An aspartate sat between a glutamine and a cysteine on a loop of the target, an RlpA-like double-psi beta-barrel protein from Metarhizium. The starting antibody Fv reached it with both variable domains. All structures and outcomes here were computed, and no affinity was measured.

Target sequence: MYSITTAVAAILALTLTAKAQTISGQFTHYDIGLVACGETHDNTEMVAAISKDRFGPSTTLCGRKLRIHYEDKSAEVTIVDSCQDCSSSSLDLSPAAFTALVGSHEPGRVDGTWEFI

Starting design: VH: DVQLQESGPSLVKPSQTLSLTCSVTGDSITYNSWSWIRKFPGNRLEYMGYVRNKRRFFYNPSLKSRISITRDTSKNQYYLDLNSVTTEDTATYYCANGALDYWGQGTLVTVSA VL: DIVLTQSPATLSVTPGNSVSLSCRASQSVGDDLHWYQQKSHESPRLLIKYATRRASGIPSRFRGRGRGTRFRLSINSVETEDFGMYFCQQHDDILRTFGGGTKLEIK

Folding the sequences together gives this model.
Amino acid sequence: MYSITTAVAAILALTLTAKAQTISGQFTHYDIGLVACGETHDNTEMVAAISKDRFGPSTTLCGRKLRIHYEDKSAEVTIVDSCQDCSSSSLDLSPAAFTALVGSHEPGRVDGTWEFI
Amino acid sequence: DVQLQESGPSLVKPSQTLSLTCSVTGDSITYNSWSWIRKFPGNRLEYMGYVRNKRRFFYNPSLKSRISITRDTSKNQYYLDLNSVTTEDTATYYCANGALDYWGQGTLVTVSA
Amino acid sequence: DIVLTQSPATLSVTPGNSVSLSCRASQSVGDDLHWYQQKSHESPRLLIKYATRRASGIPSRFRGRGRGTRFRLSINSVETEDFGMYFCQQHDDILRTFGGGTKLEIK
Repeated sequence: MYSITTAVAAILALTLTAKAQTISGQFTHYDIGLVACGETHDNTEMVAAISKDRFGPSTTLCGRKLRIHYEDKSAEVTIVDSCQDCSSSSLDLSPAAFTALVGSHEPGRVDGTWEFI
Repeated sequence: DVQLQESGPSLVKPSQTLSLTCSVTGDSITYNSWSWIRKFPGNRLEYMGYVRNKRRFFYNPSLKSRISITRDTSKNQYYLDLNSVTTEDTATYYCANGALDYWGQGTLVTVSA
Repeated sequence: DIVLTQSPATLSVTPGNSVSLSCRASQSVGDDLHWYQQKSHESPRLLIKYATRRASGIPSRFRGRGRGTRFRLSINSVETEDFGMYFCQQHDDILRTFGGGTKLEIK
């Protein structure tokens, strides 16, 4: 007795475990301008810098999207920049992205989670 | 590759301000963060802080009322100012990039009357 | 502040032998623990990043391991160029901190 459903379930289980990676880290914010991806952005855009360790020597991650989470809030940001002072689990967010996630307050740093989309 | 070089006085009197310059070549300082670290006699290393731009910086809380880290992008230099020094501030001072993988050669600063 | 405690303070070794250096953190730092070498009259040099990853140009005789609060740096078959100070450094917190160092010296 051959079951196609058994093979499909095994494949789906493997793919699901490979995709479920959420990173716990810290979010900070900074003024945006000319960024490592070679473009100019401003503080109203939903963009972020990722650590130098992850960004690497090329622009491969430029334009890649992340989902960021803080408490019950989520947002999408686009990677446009490299952060040399960030740990590999941290993100440096545009003011718009930080405010959308954290609200009306101005904490300099918060704990959150994020993943690649 | 990136090279960093510290410059400034080697002797400072107590109560004065210690002022150091880091000159960076091989990269623009505009788009990255830049650090100061010091090593005390006895080999204790202390991270002092970094500057990225005028709204993004960090100072070690043990120094925050005395420390300022600033930059001049037109000269490709960044600076350390440490106010009200005492003999306990005698150390070798290093500049480094934000990731701490490029360091200057270090400069010994002695605080002595 | 996250305190990093390195042991031993001094480690005497004959070249060709292997050693292991310890770094213990006062709270978990995940894998955000890095190792530096500093020889006399030189700047610190990054050896190991993120507990286990050798930095560019670092010989394979240097190996890092650990996670959380306990970390080790191993040097297989110590060479004469390896003598000097070794520091661990954490970046799990915005305030980076360093261990007190281990001096590796010839026996």

Residues are numbered sequentially along each chain, with H: marking the heavy chain, L: the light chain and no prefix the target, whose loop aspartate was Asp85. The starting design served as the current lead until another displaced it.

The first design put leucine in place of L:His91, a CDR-L3 residue that hydrogen-bonded to the Asp85 backbone and lay against Asp85, Cys86 and Ser87. It was predicted to bind more weakly. No reliable complex emerged, perhaps because leucine offers bulk without a side-chain hydrogen bond.

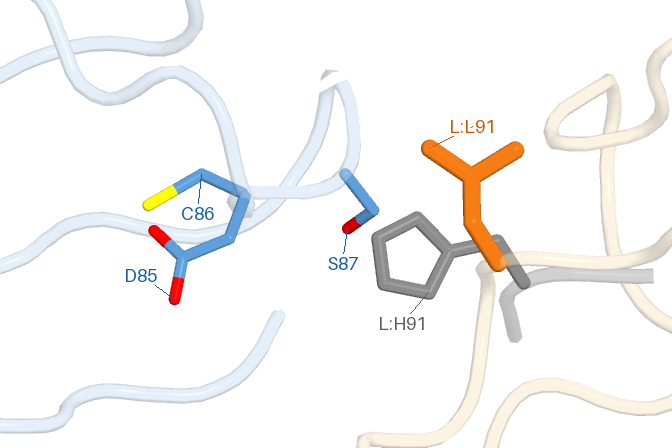
Leucine in place of L:His91 near Asp85, Cys86 and Ser87, with the old side chain gray, the new one orange and target residues blue. In every panel, a dashed line is a polar contact in that particular model; the discussion ignores those that don't recur across predictions.

Next came serine in place of H:Gly98 in CDR-H3, whose backbone hydrogen-bonded to Gln84. The substitution was expected to reduce affinity, and the binder's placement became uncertain. Glycine may have allowed a close approach or a backbone shape that even a small side chain hinders.

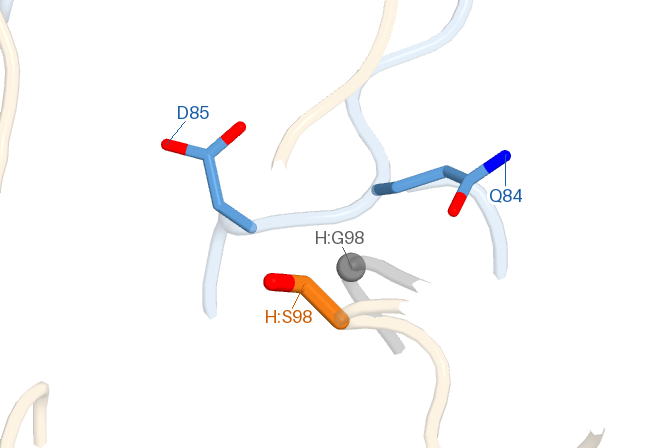
Serine in place of H:Gly98, with Gln84 and Asp85.

Serine in place of H:Asp101 altered a CDR-H3 residue that formed a salt bridge with Lys52, on a target helix. This design was less likely to bind, by the model. Its contacts could not be trusted, but an uncharged serine presumably made a poor partner for the lysine.

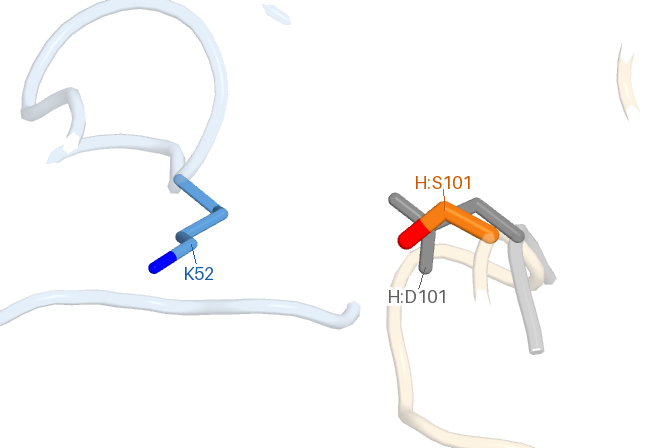
Serine in place of H:Asp101, with Lys52.

Valine in place of L:His91 revisited the contact with Asp85, Cys86 and Ser87. It was predicted to be harmful and left the docking unresolved. With aliphatic side chains of two sizes faring poorly, histidine's polar, flat ring seemed to be what suited this spot.

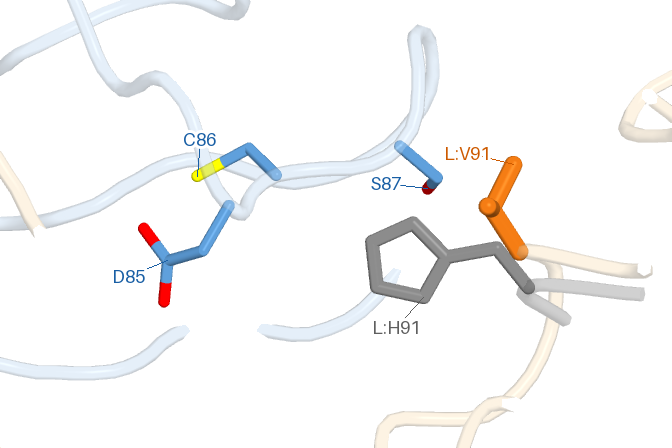
Valine in place of L:His91, with Asp85, Cys86 and Ser87.

One design combined asparagine in place of H:Tyr31, lysine in place of H:Arg52, isoleucine in place of H:Gly98 and asparagine in place of L:Asp93. The tyrosine had touched Leu34, the arginine had met Tyr30 and paired with Asp81 and Asp85, and the glycine had bonded to Gln84; L:Asp93 had no lasting contact. Weaker binding was predicted, with no dependable pose. Losing the glycine was a plausible cause, though the effects could not be separated.

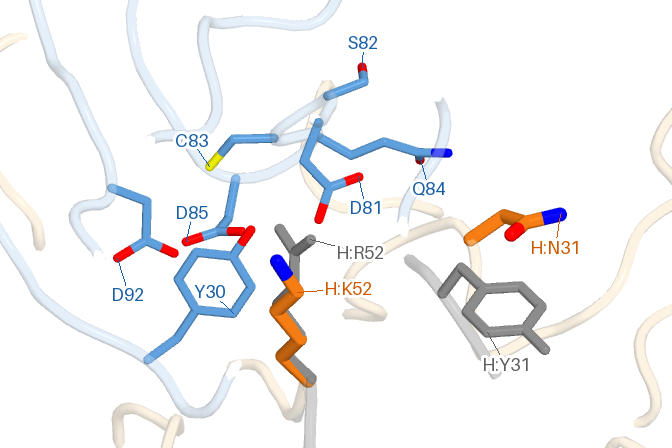
Lysine in place of H:Arg52 and asparagine in place of H:Tyr31, overlaid on the earlier pose near Tyr30, Asp81, Gln84 and Asp85.

Tyrosine in place of H:Gly98 brought a large ring to the site of the backbone bond with Gln84. Affinity was expected to fall, and the model found no convincing arrangement. Small and large replacements had now both lost ground, suggesting a need for glycine itself.

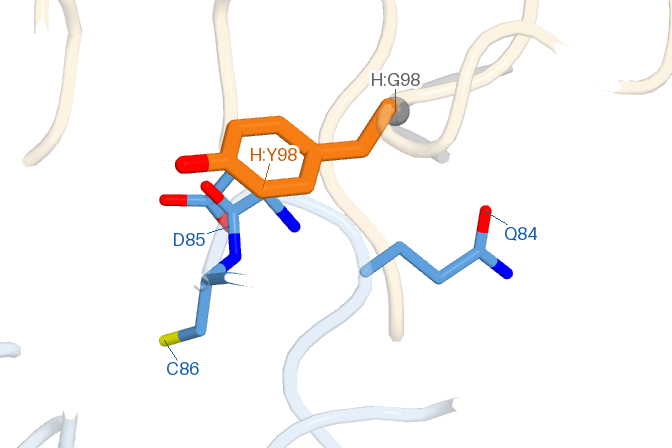
Tyrosine in place of H:Gly98, overlaid on the earlier pose with Gln84, Asp85 and Cys86.

In CDR-H1, serine in place of H:Asn32 shortened a side chain that rested against Gln84 and hydrogen-bonded to it. The model judged this design less likely to bind and could not position it firmly. Serine may have been too short to do the amide's job.

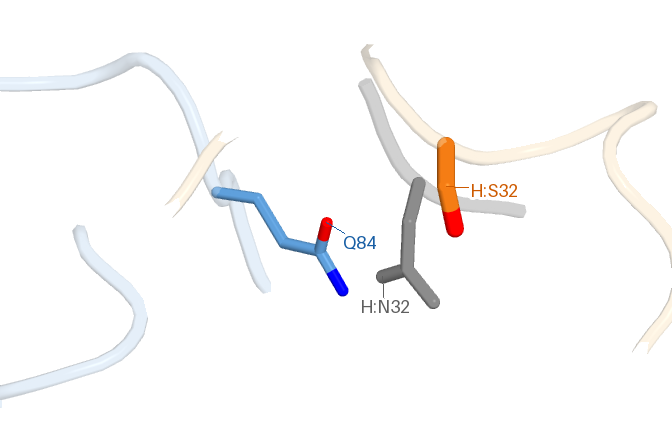
Serine in place of H:Asn32, with Gln84.

Histidine in place of H:Phe58 changed a CDR-H2 residue that made no consistent contact with the target. The design was predicted to bind more tightly and became the current lead. Histidine stayed clear of the target too, so any benefit was probably indirect. Elsewhere, H:Asn53 settled against Asp31 and bonded to its backbone, and H:Tyr31 reached Val35, while H:Arg52 lost its salt bridge to Asp85 and L:Tyr50 left Ser88.

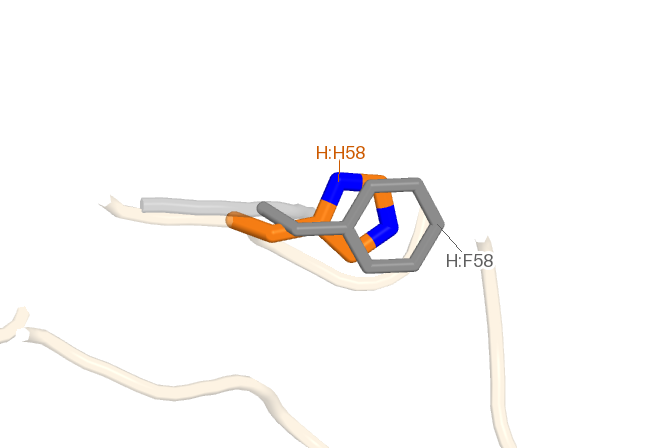
Histidine in place of H:Phe58, with no target residue near enough to draw.

Glutamate in place of L:Arg96 reversed a CDR-L3 charge that only grazed Gln84 and Asp85. It was predicted to be very harmful, and no credible complex formed. A negative charge so near Asp85 was probably repelled, however faint the original contact.

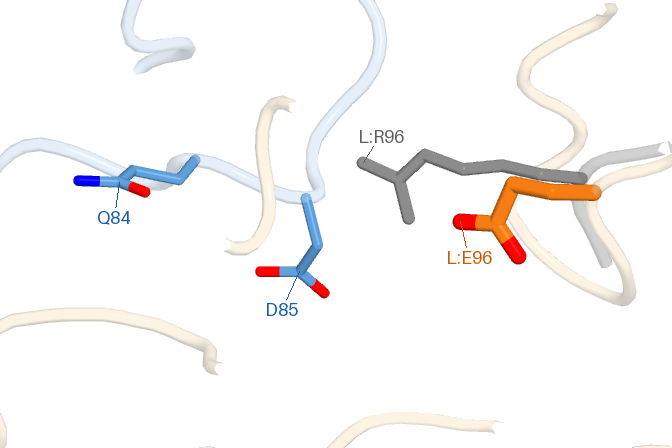
Glutamate in place of L:Arg96, with Gln84 and Asp85.

Serine in place of H:Ala99 added a hydroxyl where CDR-H3 held Gln84 through backbone hydrogen bonds. The substitution was predicted to be harmless but no real help, and it was not kept. Serine bonded to Lys52 and leaned on Gln84, but the backbone bonds disappeared, which may have made it an even trade.

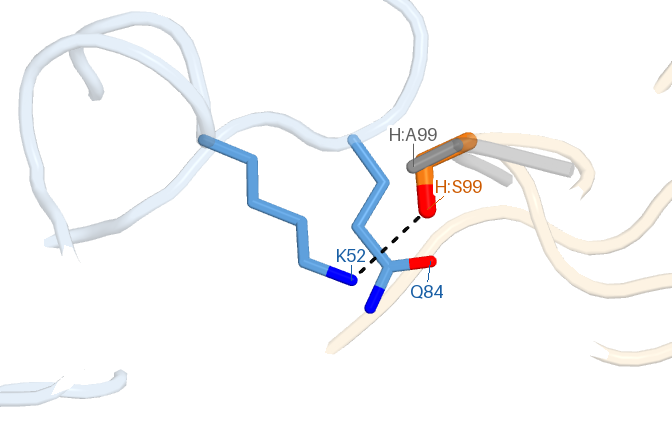
Serine in place of H:Ala99, with Lys52 and Gln84.

Another design carried glycine in place of both H:Ser33 and H:Arg52, methionine in place of H:Tyr50 and tyrosine in place of H:Gly98. H:Ser33 and H:Tyr50 had hydrogen-bonded to Asp85, and H:Gly98 to Gln84. H:Arg52 had by now paired with Asp81 and Asp92, besides meeting Tyr30 and the Ser82 backbone. The set was expected to reduce affinity sharply and gave no trustworthy pose. Stripping so many polar partners from an acidic patch probably compounded the cost of losing H:Gly98.

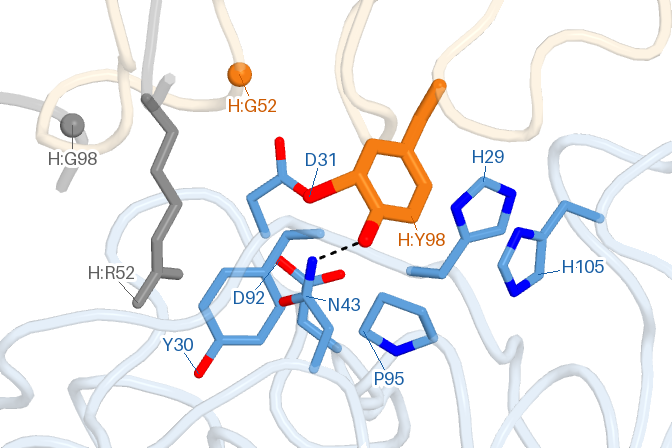
Glycine in place of H:Arg52 and tyrosine in place of H:Gly98, with target residues including Tyr30, Asp31 and Asp92.

Tryptophan in place of H:Tyr31 came with glycine in place of H:Ser33, histidine in place of H:Arg55 and lysine in place of L:Asp32. The tyrosine had touched Leu34 and Val35, the serine had bonded to Asp85, and L:Asp32 had skimmed Ser87 and Ser88. The arginine had lain along His29, Tyr30 and Pro95 and formed a salt bridge with Asp31. This design was far less likely to bind, by the model, which could not settle on a pose. Lost bonds to Asp31 and Asp85 were plausible reasons, but neither was tested alone.

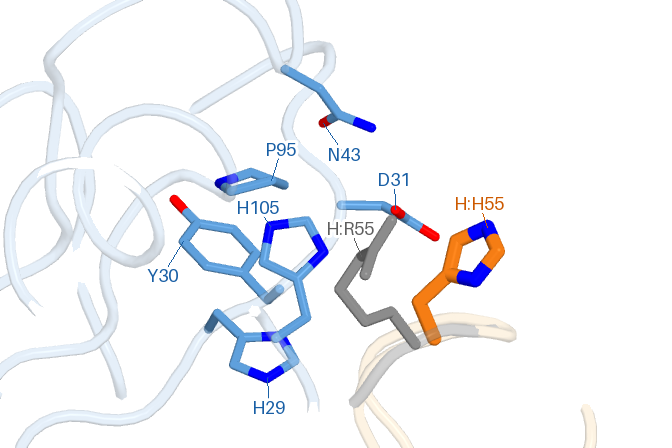
Histidine in place of H:Arg55, overlaid on the earlier pose near His29, Tyr30, Asp31 and Pro95.

Tyrosine in place of L:Ile94 enlarged a CDR-L3 side chain that rested on Arg109. Predicted binding hardly moved, so the current lead stood. The ring only brushed Arg109, apparently offering nothing beyond what isoleucine had.

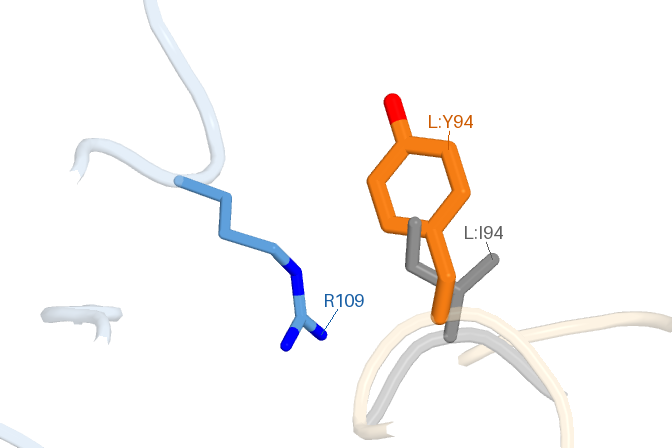
Tyrosine in place of L:Ile94, with Arg109.

The next design joined arginine in place of H:Tyr31, serine in place of H:Ala99, asparagine in place of L:Tyr50 and tyrosine in place of L:Ile94. The old residues had contacted Leu34 and Val35, Gln84, Asp53 and Arg109, respectively. Together the substitutions were expected to enhance affinity greatly, and this became the current lead.

L:Asn50 hydrogen-bonded to Asp53, and H:Ser99 bonded to Lys52 while keeping a backbone bond to Gln84. H:Arg31 and L:Tyr94 made only glancing contacts. H:Asn32 shifted to the backbones of Ser82 and Gln84, while Asp53 lost its salt bridge with L:Arg53 and came near the like-charged L:Asp32. Since H:Ser99 and L:Tyr94 had each been neutral alone, the gain may have come from the other substitutions or from the combination.

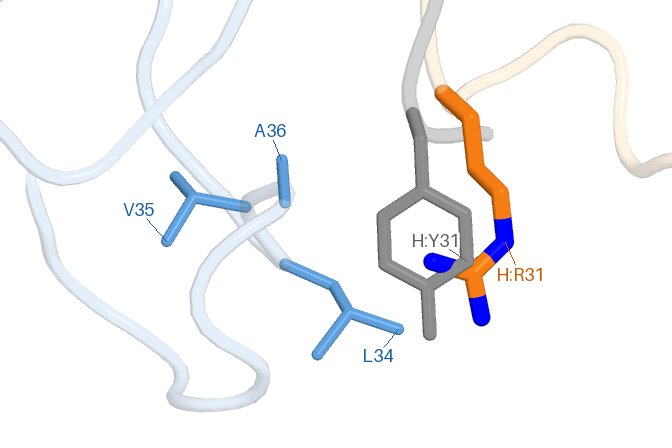
Arginine in place of H:Tyr31, with Leu34, Val35 and Ala36.

Leucine in place of H:Arg31 was then tried with tyrosine in place of L:Asn50, threonine in place of L:Asp93 and asparagine in place of L:Arg96. H:Arg31 had lightly touched Leu34 and Val35, L:Arg96 had skirted Gln84 and Asp85, and L:Asn50 had bonded to Asp53. L:Asp93 had by then acquired hydrogen bonds to Ser87, Ser90 and Arg109. The design was predicted to bind more weakly and was set aside.

Leucine nestled against Leu34 and Val35, and salt bridges formed from L:Arg53 to Asp53 and from L:Asp92 to Arg109. However, L:Thr93 kept only the Ser90 bond, L:Tyr50 touched Asp53 without bonding, L:Asn96 lost contact, and H:Asn97 released Gln84. These losses may have outweighed the gains.

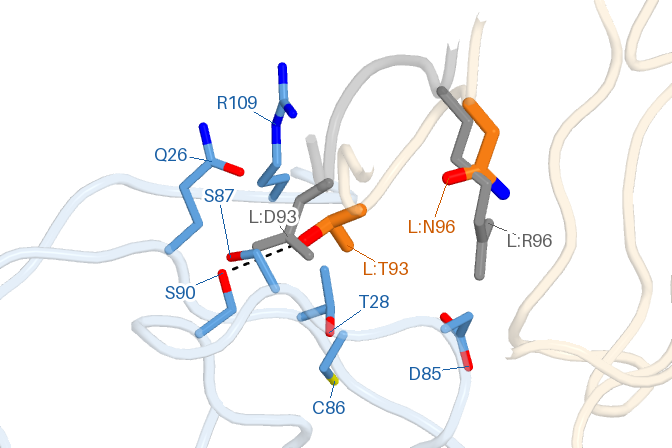
Threonine in place of L:Asp93 and asparagine in place of L:Arg96, with target residues including Asp85, Ser87, Ser90 and Arg109.

Phenylalanine in place of H:Tyr50 removed the hydroxyl from a CDR-H2 ring that pressed on Asp85 and hydrogen-bonded to it. The substitution was predicted to be helpful and was adopted. The ring still lay against Asp85, while H:Arg56 lost its bond to Thr28 and its salt bridge with Asp92. These contacts did not explain the gain, though Asp85's other polar partners may have made the hydroxyl dispensable.

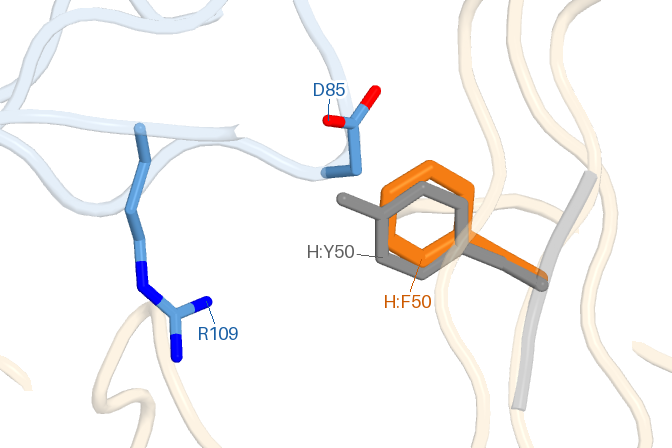
Phenylalanine in place of H:Tyr50, with Asp85 and Arg109.

That design was the best overall, predicted to bind far more tightly than the start and with a confidently modelled interface. It carried H:Arg31, H:Phe50, H:His58, H:Ser99, L:Asn50 and L:Tyr94.

Final design: VH: DVQLQESGPSLVKPSQTLSLTCSVTGDSITRNSWSWIRKFPGNRLEYMGFVRNKRRFHYNPSLKSRISITRDTSKNQYYLDLNSVTTEDTATYYCANGSLDYWGQGTLVTVSA VL: DIVLTQSPATLSVTPGNSVSLSCRASQSVGDDLHWYQQKSHESPRLLIKNATRRASGIPSRFRGRGRGTRFRLSINSVETEDFGMYFCQQHDDYLRTFGGGTKLEIK

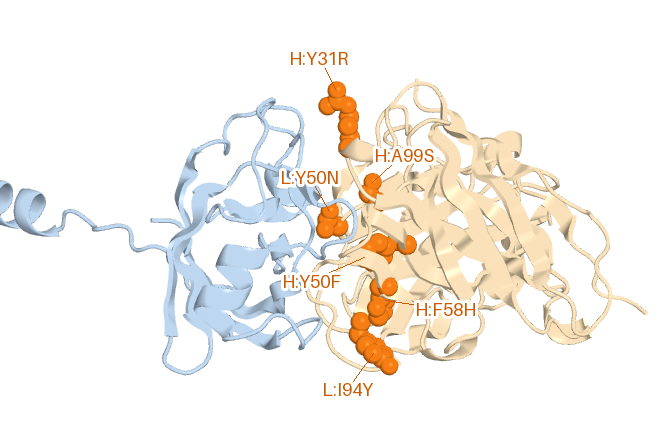
The whole final complex, with the target pale blue, the binder pale orange and side chains that differ from the start as orange spheres.

The predictions favored a binder that surrounded Gln84 and Asp85 with hydrogen-bonding groups: asparagines at H:32 and H:97, serines at H:33 and H:99, and histidine at L:91. They preferred glycine at H:98 and phenylalanine over tyrosine at H:50. Charges were matched, with arginines at H:52, H:55 and H:56 facing Asp81, Asp92, Asp31 and Asp85, and aspartate at H:101 facing Lys52. At the edges, the best design used L:Asn50 against Asp53 and L:Asp93 against Ser87 and Ser90, though neither was tested alone, and H:His58 appeared to help from outside the interface. The predictions argued against a side chain at H:98, an aliphatic residue at L:91, serine at H:32 or H:101, and especially a negative charge at L:96 beside Asp85.